# Charge and shape on a LysR regulator

How can a small protein cover a surface that mixes arginines and lysine with exposed aromatic rings, methionine and a strand edge? Burying nonpolar groups is favorable, but stripping water from charged ones is costly unless they find new partners. Here the target is a bacterial LysR family transcriptional regulator, possibly just one domain of it, and the binder has 72 residues in three helices.

Target sequence: MARPPVTMADASQHLRPQIRILFGSATTLGPGKARVLETIAETGSISATARELGMSYRRCWMLVDSLNRCFCEPVITTATGGANGGGAALTGFGREIIRRYRDIEVKAAHSVRSDIDALCALMTAPED

Starting binder: WERLLKEAAAQGDIALWNKIFAAMKAEYKQIAFLFFKARGRNFSTPDEAYKFLDINDDDYAEEFDEFDKLFD

Here is the predicted structure of the unmutated complex.
């Protein structure tokens, strides 16, 4: 028997737009980098953040370096010599960047919700 | 690199830390360049390969997972 079309309620639960913002040709800000910033705010540590997100210490530092070079002010401060794998925290500017990004994400999702629902009604349910 | 960075940080030697970090970043770019070339993505320079890696959050998660595991 053919699989039924996805309902409008199911579409809202299964299909989520991801917003990725390009800053010229060099760096994007999207869900992954936003999650790194938020996790640093929660853990206070580059090592702990890398562990929580399942990435290498090196990878996490490259993301931090990229984000700090992307904006006109640093978004993350780090303390060298920290006993707990280095102290890290969002700057006041970094907290503002995250706040703005999440607000954009919410506004964008709201503005296209009916369009997304309509598109999803033409799709089959994802298998996993 | 993690041990070297942590040792420099423990000594409070900011200049050394910065030099080690720059070396780590240069190696990261070079490995990204070769990793992508082996998989059919031909960039002109390591900087270009790094920019490609950097601009993609989770969109290329499978390739990022494979690349990142080289450093485990």
């Amino acid at each position: 028997m053919a699989r039924p079309p996805v309902t409008m309620a199911d579409a809202s639960q299964h299909l989520r737009p991801q917003i990725r913002i390009l800053f010229g040709s060099a760096t994007t800000l999207g869900p992954g980098k936003a999650r790194v910033l938020e996790t640093i705010a929660e853990t206070g540590s580059i090592s702990a953040t890398a562990r929580e997100l399942g990435m290498s210490y090196r990878r996490c530092w490259m993301l931090v370096d990229s984000l700090n070079r992307c904006f006109c002010e640093p978004v993350i401060t780090t303390a060298t010599g920290g006993a707990n794998g280095g102290g890290a925290a969002l700057t006041g500017f970094g907290r503002e960047i995250i706040r703005r990004y999440r607000d954009i994400e919410v506004k964008a999702a709201h503005s296209v919700r009916s369009d997304i629902d309509a598109l999803c009604a033409l799709m089959t349910a994802p298998e996993d | 690199w993690e041990r070297l960075l942590k040792e420099a940080a423990a000594q409070g030697d900011i200049a050394l830390w910065n030099k080690i970090f720059a070396a780590m970043k240069a190696e990261y770019k070079q490995i990204a360049f070769l990793f992508f070339k082996a998989r059919g993505r031909n960039f002109s320079t390591p900087d270009e390969a790094y920019k490609f890696l950097d601009i993609n959050d989770d969109d290329y998660a499978e390739e990022f997972d494979e690349f990142d595991k080289l450093f485990d």

All structures here are computer models, and every outcome is predicted from them rather than measured. Each round edits the parent sequence, meaning the best binder so far. Edits come in groups, so their individual effects remain inferences.

## Round 1

Does M24S/K25W/N56T damage the interface with the target?

Result: Yes, predicted binding suffers, and the parent sequence stays.

In binder helix 2, Ser24 gives up methionine's packing on target Arg58 and Met62, making only a backbone hydrogen bond. Trp25 adds packing but cannot form lysine's salt bridge to target Asp65. Although Thr56 in helix 3 gains contacts, the pose shifts, and binder Phe21 and Tyr28 leave target Met62.

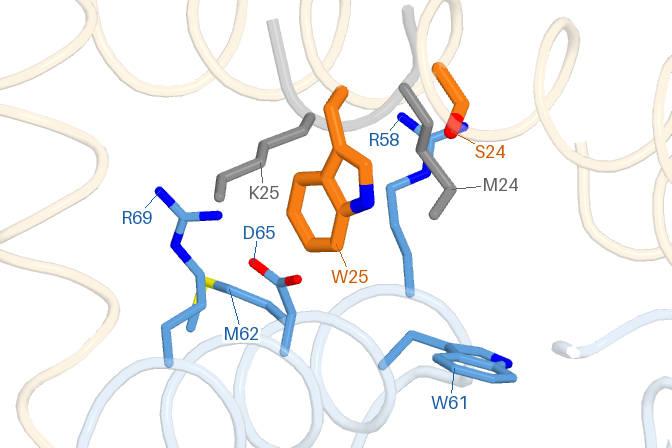
K25W and M24S near target Arg58, Trp61, Met62 and Asp65, with old side chains gray, new ones orange and target residues blue. Dashes in these pictures mark polar contacts in a single prediction; some don't hold up in repeat predictions, and the text doesn't count them.

## Round 2

If you try K6D/I14T/A23G, what do you anticipate for binding?

Result: Essentially no predicted change, so the edits are not kept.

Binder positions 6 (helix 1) and 14 (helix 2) only graze the target before and after, and position 23 makes no lasting contact. There is probably little here to lose.

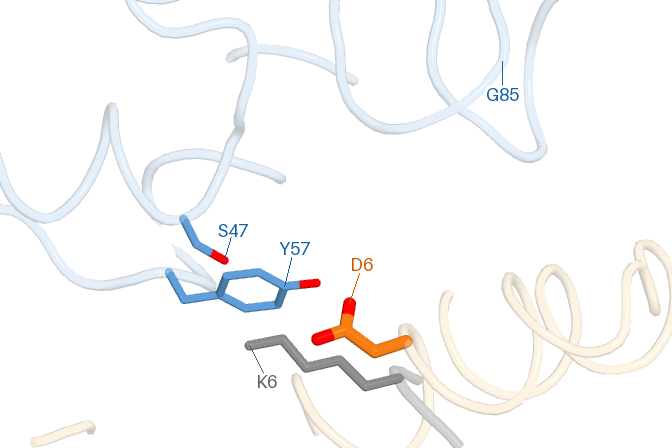
K6D near target Ser47, Tyr57 and Gly85.

## Round 3

Does A9T/F21N/N56W make the binder stickier?

Result: No, it is predicted to be far less sticky, and is dropped.

No reliable binding arrangement emerges. Binder Ala9 and Asn56 are peripheral in the parent sequence, whereas Phe21 in helix 2 lies against target Trp61, Met62 and Asp65. Replacing that ring with a small polar amide is the likeliest cause.

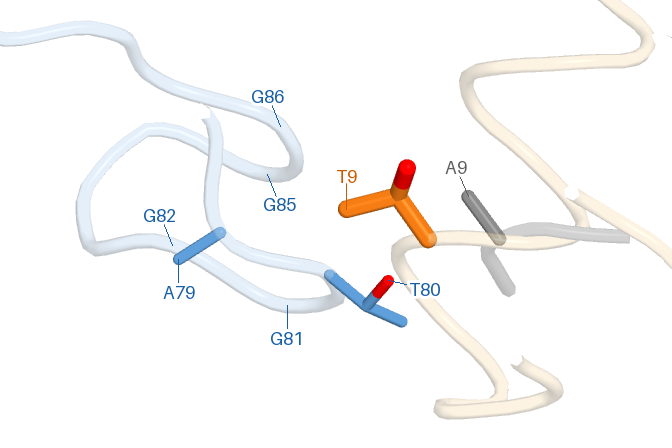
A9T beside the target stretch around Thr80, Gly81 and Gly85.

## Round 4

How would you rate K25D/D54H/D68V as a change to binding?

Result: Harmful, the model predicts, so it is set aside.

Binder Asp25 now faces target Asp65, turning attraction into repulsion. In helix 3, His54 keeps aspartate's hydrogen bonds but loses the salt bridge to target Lys33. Val68 packs on target Arg58 but cannot hydrogen-bond to Ser56 as aspartate does.

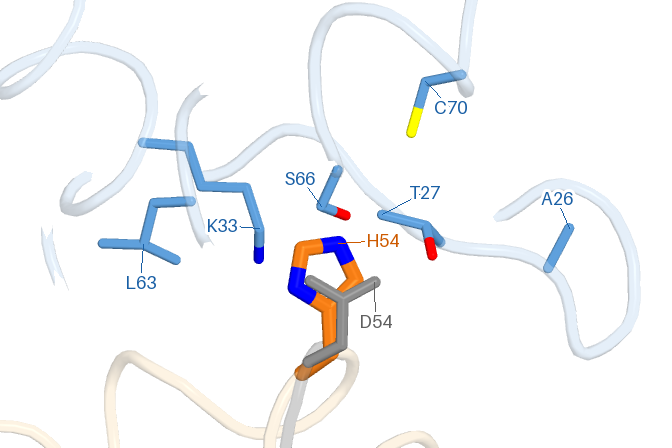
D54H among target Thr27, Lys33 and Ser66.

## Round 5

In the model, does E27D/Y50L/D68E tighten or loosen the complex?

Result: It tightens the modelled complex and becomes the parent sequence.

In helix 2, Asp27 preserves the salt bridge to target Arg58. In helix 3, Glu68 preserves the hydrogen bonds to target Ser56, while Leu50 packs on target Met62, which tyrosine only brushes. Binder Met24 also reaches target Tyr57, and binder Lys51 and Asp57 gain hydrogen bonds to target Ser25 and Thr28. The gain may come from these small adjustments together.

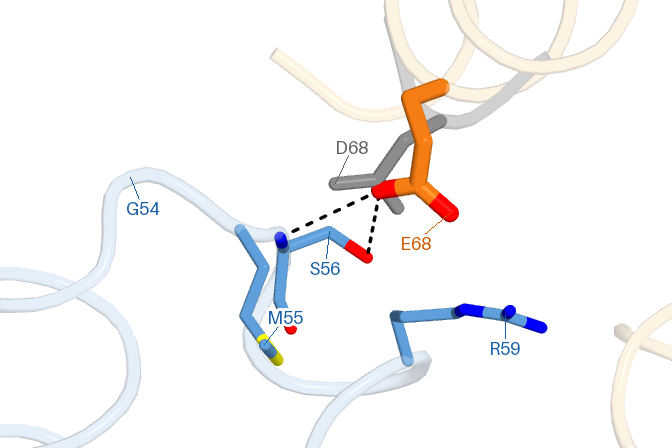
D68E near target Met55, Ser56 and Arg59.

## Round 6

Compared with the parent sequence, does N18Q/D54L/E68R bind better?

Result: No, predicted binding declines, and the edits are discarded.

Binder position 18 stays clear of the target. Leu54 finds packing on target Met62 and Leu63 but sacrifices the side-chain bonds to Thr27, Ser66 and Lys33. Arg68 loses the hydrogen bonds to target Ser56 and puts positive charge beside target Arg58. Added nonpolar contact apparently cannot repay these polar losses.

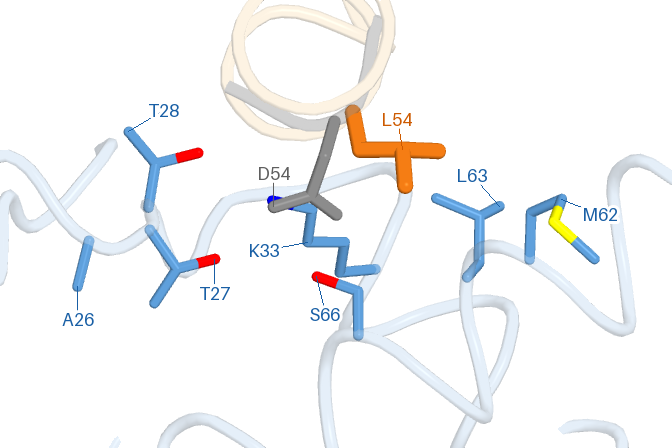
D54L among target Thr27, Lys33, Met62, Leu63 and Ser66.

## Round 7

Does L5F/F21I/I55T damage the interface?

Result: Yes, predicted binding suffers badly, so the parent sequence stands.

Phe5 in helix 1 extends its packing from target Tyr57 to Trp61. However, Ile21 touches only Trp61, losing target Met62 and Asp65, which suggests that hydrophobicity alone cannot replace the ring. Thr55 in helix 3 loses isoleucine's packing on target Ser25 and the backbone hydrogen bond to Thr28.

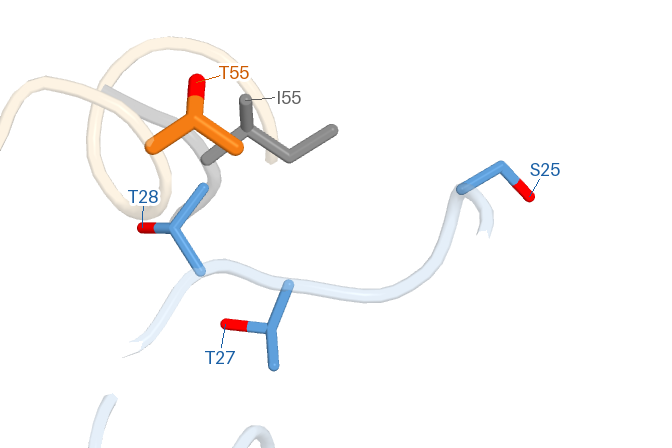
I55T beside target Ser25, Thr27 and Thr28.

## Round 8

What outcome would you anticipate from E2L/W17L/K51Y?

Result: A steep predicted decline, and nothing is carried forward.

The model cannot place this variant with confidence, so only the old contacts offer clues. Binder Trp17 in helix 2 spans target Trp61 and Thr80, a reach leucine may lack. Binder Glu2 hydrogen-bonds to target Ser47, and Lys51 to the backbone of target Ser25 and Ala26.

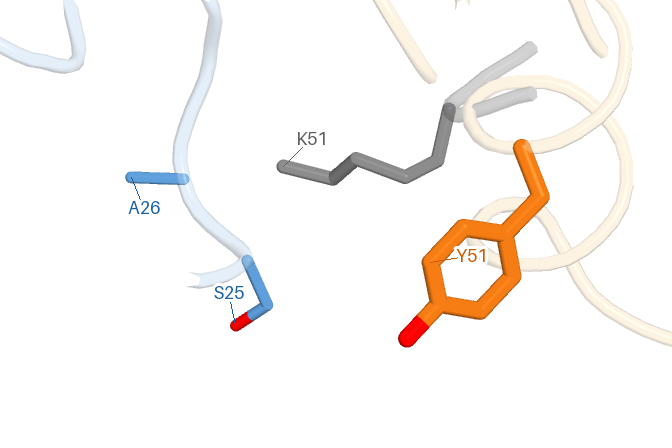
K51Y, overlaid on the parent sequence's pose, near target Ser25 and Ala26.

## Round 9

Does W17S/Y28R/D59S make the binder stickier?

Result: No, it is predicted to be much less sticky, and is rejected.

The docking is again uncertain. The edits remove Trp17's broad ring and the salt bridge from binder Asp59 to target Arg20. They also replace Tyr28 in helix 2, which rests on target Arg58, Arg59 and Met62, with a positive side chain those arginines would probably repel.

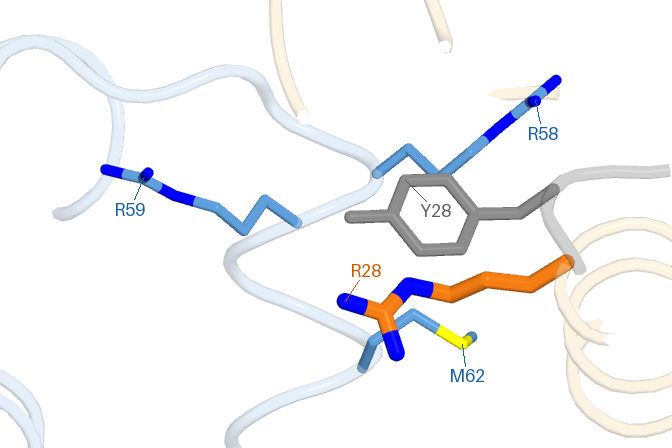
Y28R near target Arg58, Arg59 and Met62.

## Round 10

How would you rate A9G/F21D/K51Q?

Result: Most likely harmful to predicted binding, so it is not kept.

Binder Asp21 hydrogen-bonds to target Trp61 but loses all of phenylalanine's packing, a plausible source of the decline. Gln51 keeps the bond to target Ser25 but not Ala26, and Gly9 remains at the fringe.

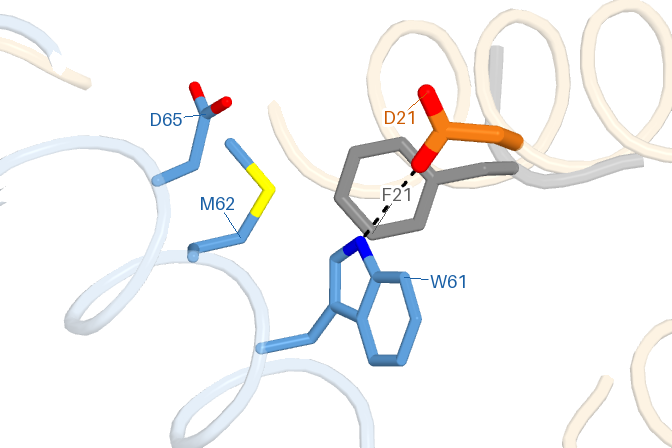
F21D near target Trp61, Met62 and Asp65.

## Round 11

Does L5I/L50I/E68K tighten or loosen the modelled complex?

Result: It loosens the modelled complex greatly and is dropped.

No dependable pose is found. Binder Lys68 would bring positive charge to the arginine-rich area where glutamate bonds to target Ser56, echoing round 6. Isoleucine's branching near the backbone might also disturb the packing of binder positions 5 and 50 on target Tyr57 and Met62, respectively.

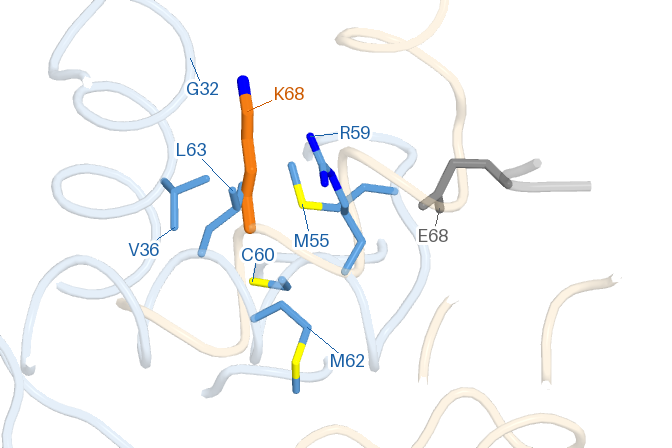
E68K, overlaid on the parent sequence's pose, with target Met55, Arg59 and Met62.

## Round 12

Compared with the parent sequence, does E2K/K51I/D57E bind better?

Result: No, predicted binding is on a par, and the parent sequence stays.

Binder Lys2 loses the bond to target Ser47 and approaches target Arg51, yet still packs on Tyr57. Ile51 exchanges hydrogen bonds for packing on target Ala26. In helix 3, Glu57 forms its salt bridge with target Arg59 instead of Lys33. These trades seem to balance.

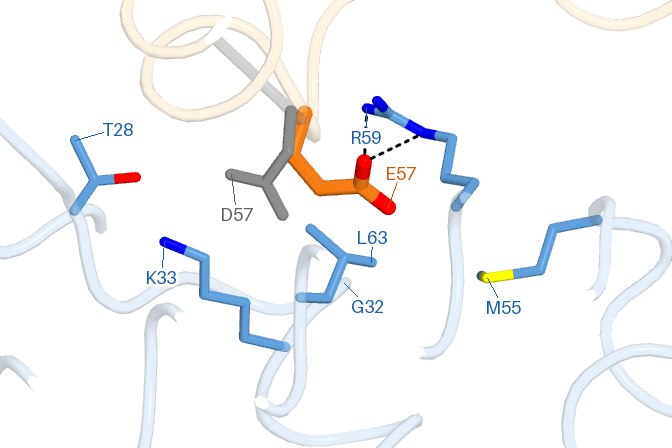
D57E among target Thr28, Lys33, Arg59 and Leu63.

## Round 13

Does E2D/N18L/K25A damage the interface?

Result: Yes, predicted binding suffers severely, and the edits are discarded.

The model settles on no convincing complex. Binder Ala25 cannot supply lysine's salt bridge to target Asp65 and offers less surface to Met62. The shorter Asp2 may also fall short of target Tyr57, while position 18 has no steady contact to lose.

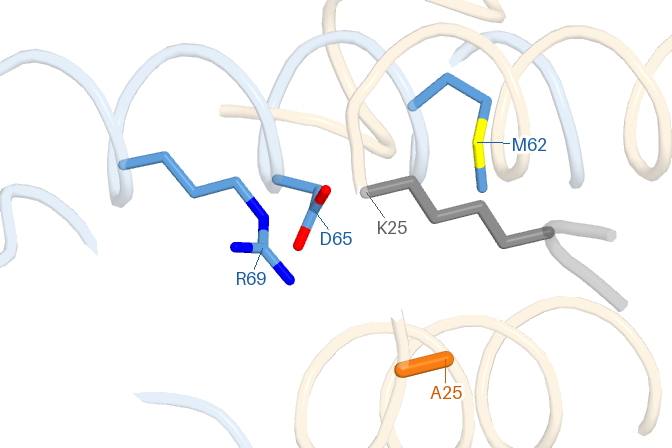
K25A, overlaid on the parent sequence's pose, near target Met62, Asp65 and Arg69.

## Round 14

If you try E2R/L50Y/D65N, what do you anticipate?

Result: A predicted improvement, making this the new parent sequence.

In binder helix 3, Asp65 has no steady partner, but Asn65 hydrogen-bonds to target Arg59 and the Gly54 backbone and packs on Met55. An amide can both donate and accept hydrogen bonds, which may suit this spot. Binder Tyr28 and Phe64 also gain contacts with target Arg59. Arg2 keeps the packing on target Tyr57 without the Ser47 bond. The restored Tyr50 only skims target Met62, so leucine's packing appears dispensable.

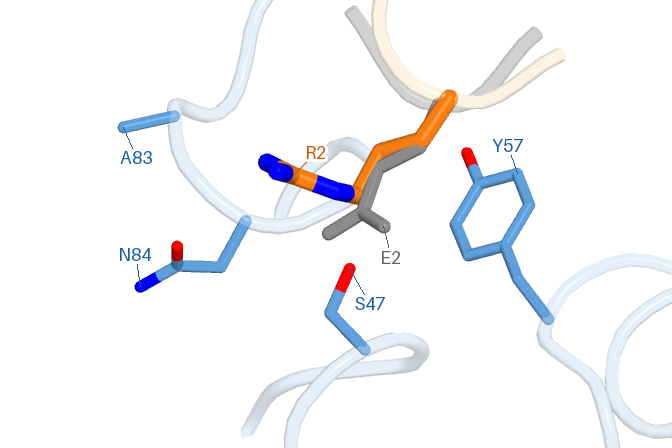
E2R near target Ser47 and Tyr57.

## Round 15

Does D57Q/D58K/D59E make the binder stickier?

Result: No, predicted stickiness falls sharply, so it is set aside.

These helix 3 aspartates face a positive patch. Gln57 reduces the salt bridge with target Arg59 to a hydrogen bond. Lys58 leaves target Arg20, Gly30 and Gly32 for Gln18. Glu59 keeps its charge but loses the bridge to target Arg20, suggesting that placement matters too. Binder residues 54 and 55 also lose backbone hydrogen bonds.

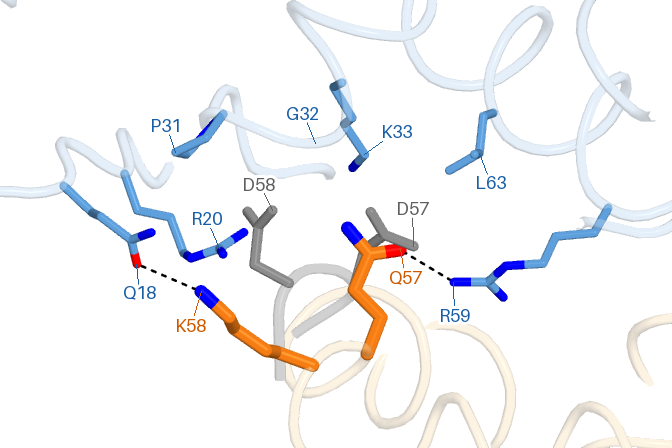
D58K and D57Q near target Gln18, Arg20, Gly32 and Arg59.

## Round 16

How would you rate F21M/I31L/E68Q?

Result: Harmful, by prediction, and the parent sequence remains.

Like isoleucine earlier, binder Met21 reaches only target Trp61. Gln68 hydrogen-bonds to target Ser56 and Arg58 but lacks the salt bridge that glutamate now makes with Arg58. New packing by Leu31 in helix 2 on that arginine apparently does not compensate.

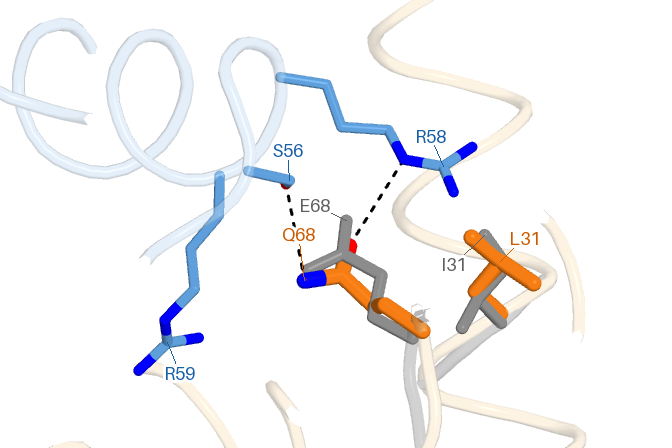
E68Q and I31L near target Ser56, Arg58 and Arg59.

## Round 17

Does Y28M/D54E/E68P tighten or loosen the modelled complex?

Result: It loosens the modelled complex considerably and is rejected.

Binder Met28 keeps tyrosine's packing partners but not its hydrogen bond to target Arg59. The longer Glu54 abandons target Thr27, Lys33 and Ser66, pairing with Arg69 uncomfortably near target Asp65. Pro68 loses glutamate's bonds to target Ser56 and its salt bridge to Arg58, and may strain helix 3.

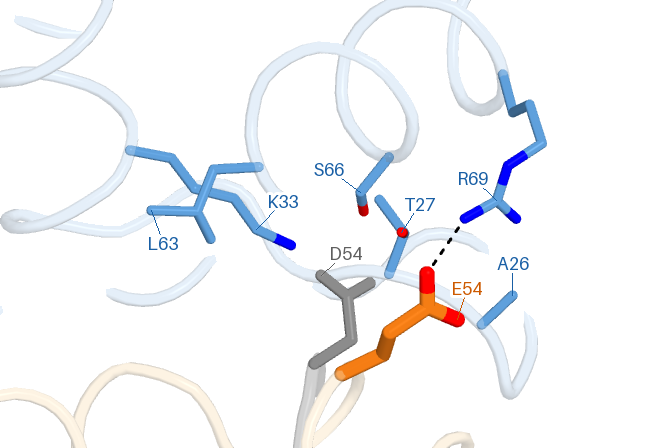
D54E among target Thr27, Lys33, Ser66 and Arg69.

## Round 18

Compared with the parent sequence, does R2E/A23G/D72Q bind better?

Result: No, predicted binding declines steeply, and the edits are not kept.

Binder Glu2 regains its bond to target Ser47, and Gly23 still has no steady contact. At the binder's tail, Gln72 loses aspartate's salt bridge to target Arg58, while binder Ile55, Phe64 and Asn65 lose some packing. Because earlier designs tolerate Glu2 and Gly23, the contacts do not fully explain so large a drop.

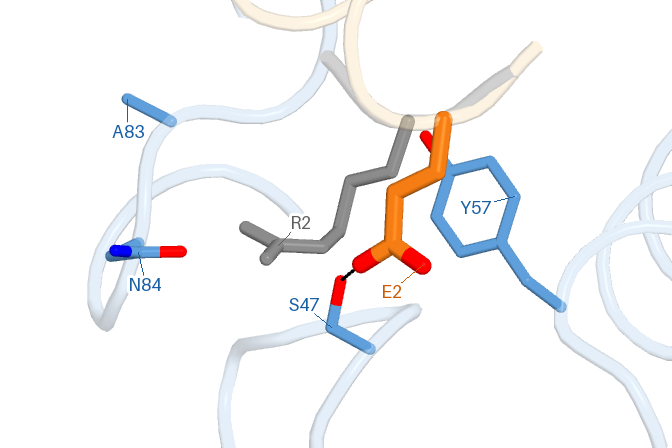
R2E near target Ser47 and Tyr57.

## What this target wants

The best design is the one from round 14. It differs from the start by E2R/E27D/D65N/D68E and is predicted to bind far better, with a confidently modelled interface.

Final binder: WRRLLKEAAAQGDIALWNKIFAAMKADYKQIAFLFFKARGRNFSTPDEAYKFLDINDDDYAEEFNEFEKLFD

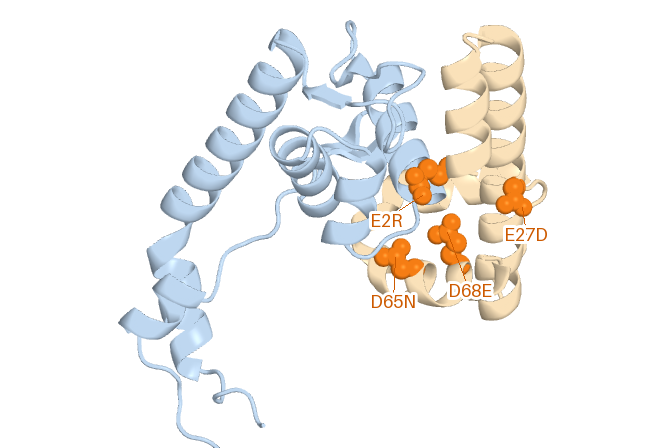
The final complex, with the target pale blue, the binder pale orange and side chains that differ from the start as orange spheres.

Along helix 2, the predictions favor aromatic rings at binder Trp17, Phe21 and Tyr28, with Met24 alongside, covering target Trp61, Met62 and the arginine stems. They also favor Lys25 opposite target Asp65 and an acid at binder position 27 opposite target Arg58. From helix 1, Arg2 and Leu5 rest on target Tyr57.

Along helix 3, they favor precisely placed acids: binder Asp54 at target Thr27, Lys33 and Ser66, an acid at 57 near target Arg59, Asp58 and Asp59 near target Arg20, and Glu68 and the terminal Asp72 at target Arg58. Binder Ile55 supplies nonpolar packing against the target strand, and Asn65 an amide beside target Gly54 and Arg59.

The predictions argue against replacing the helix 2 rings, putting positive charge at binder position 68, removing it from 25, or swapping Asp54 even for glutamate. Since no edit is tested alone, the firmest lessons are those that recur, at binder positions 21, 25, 54 and 68.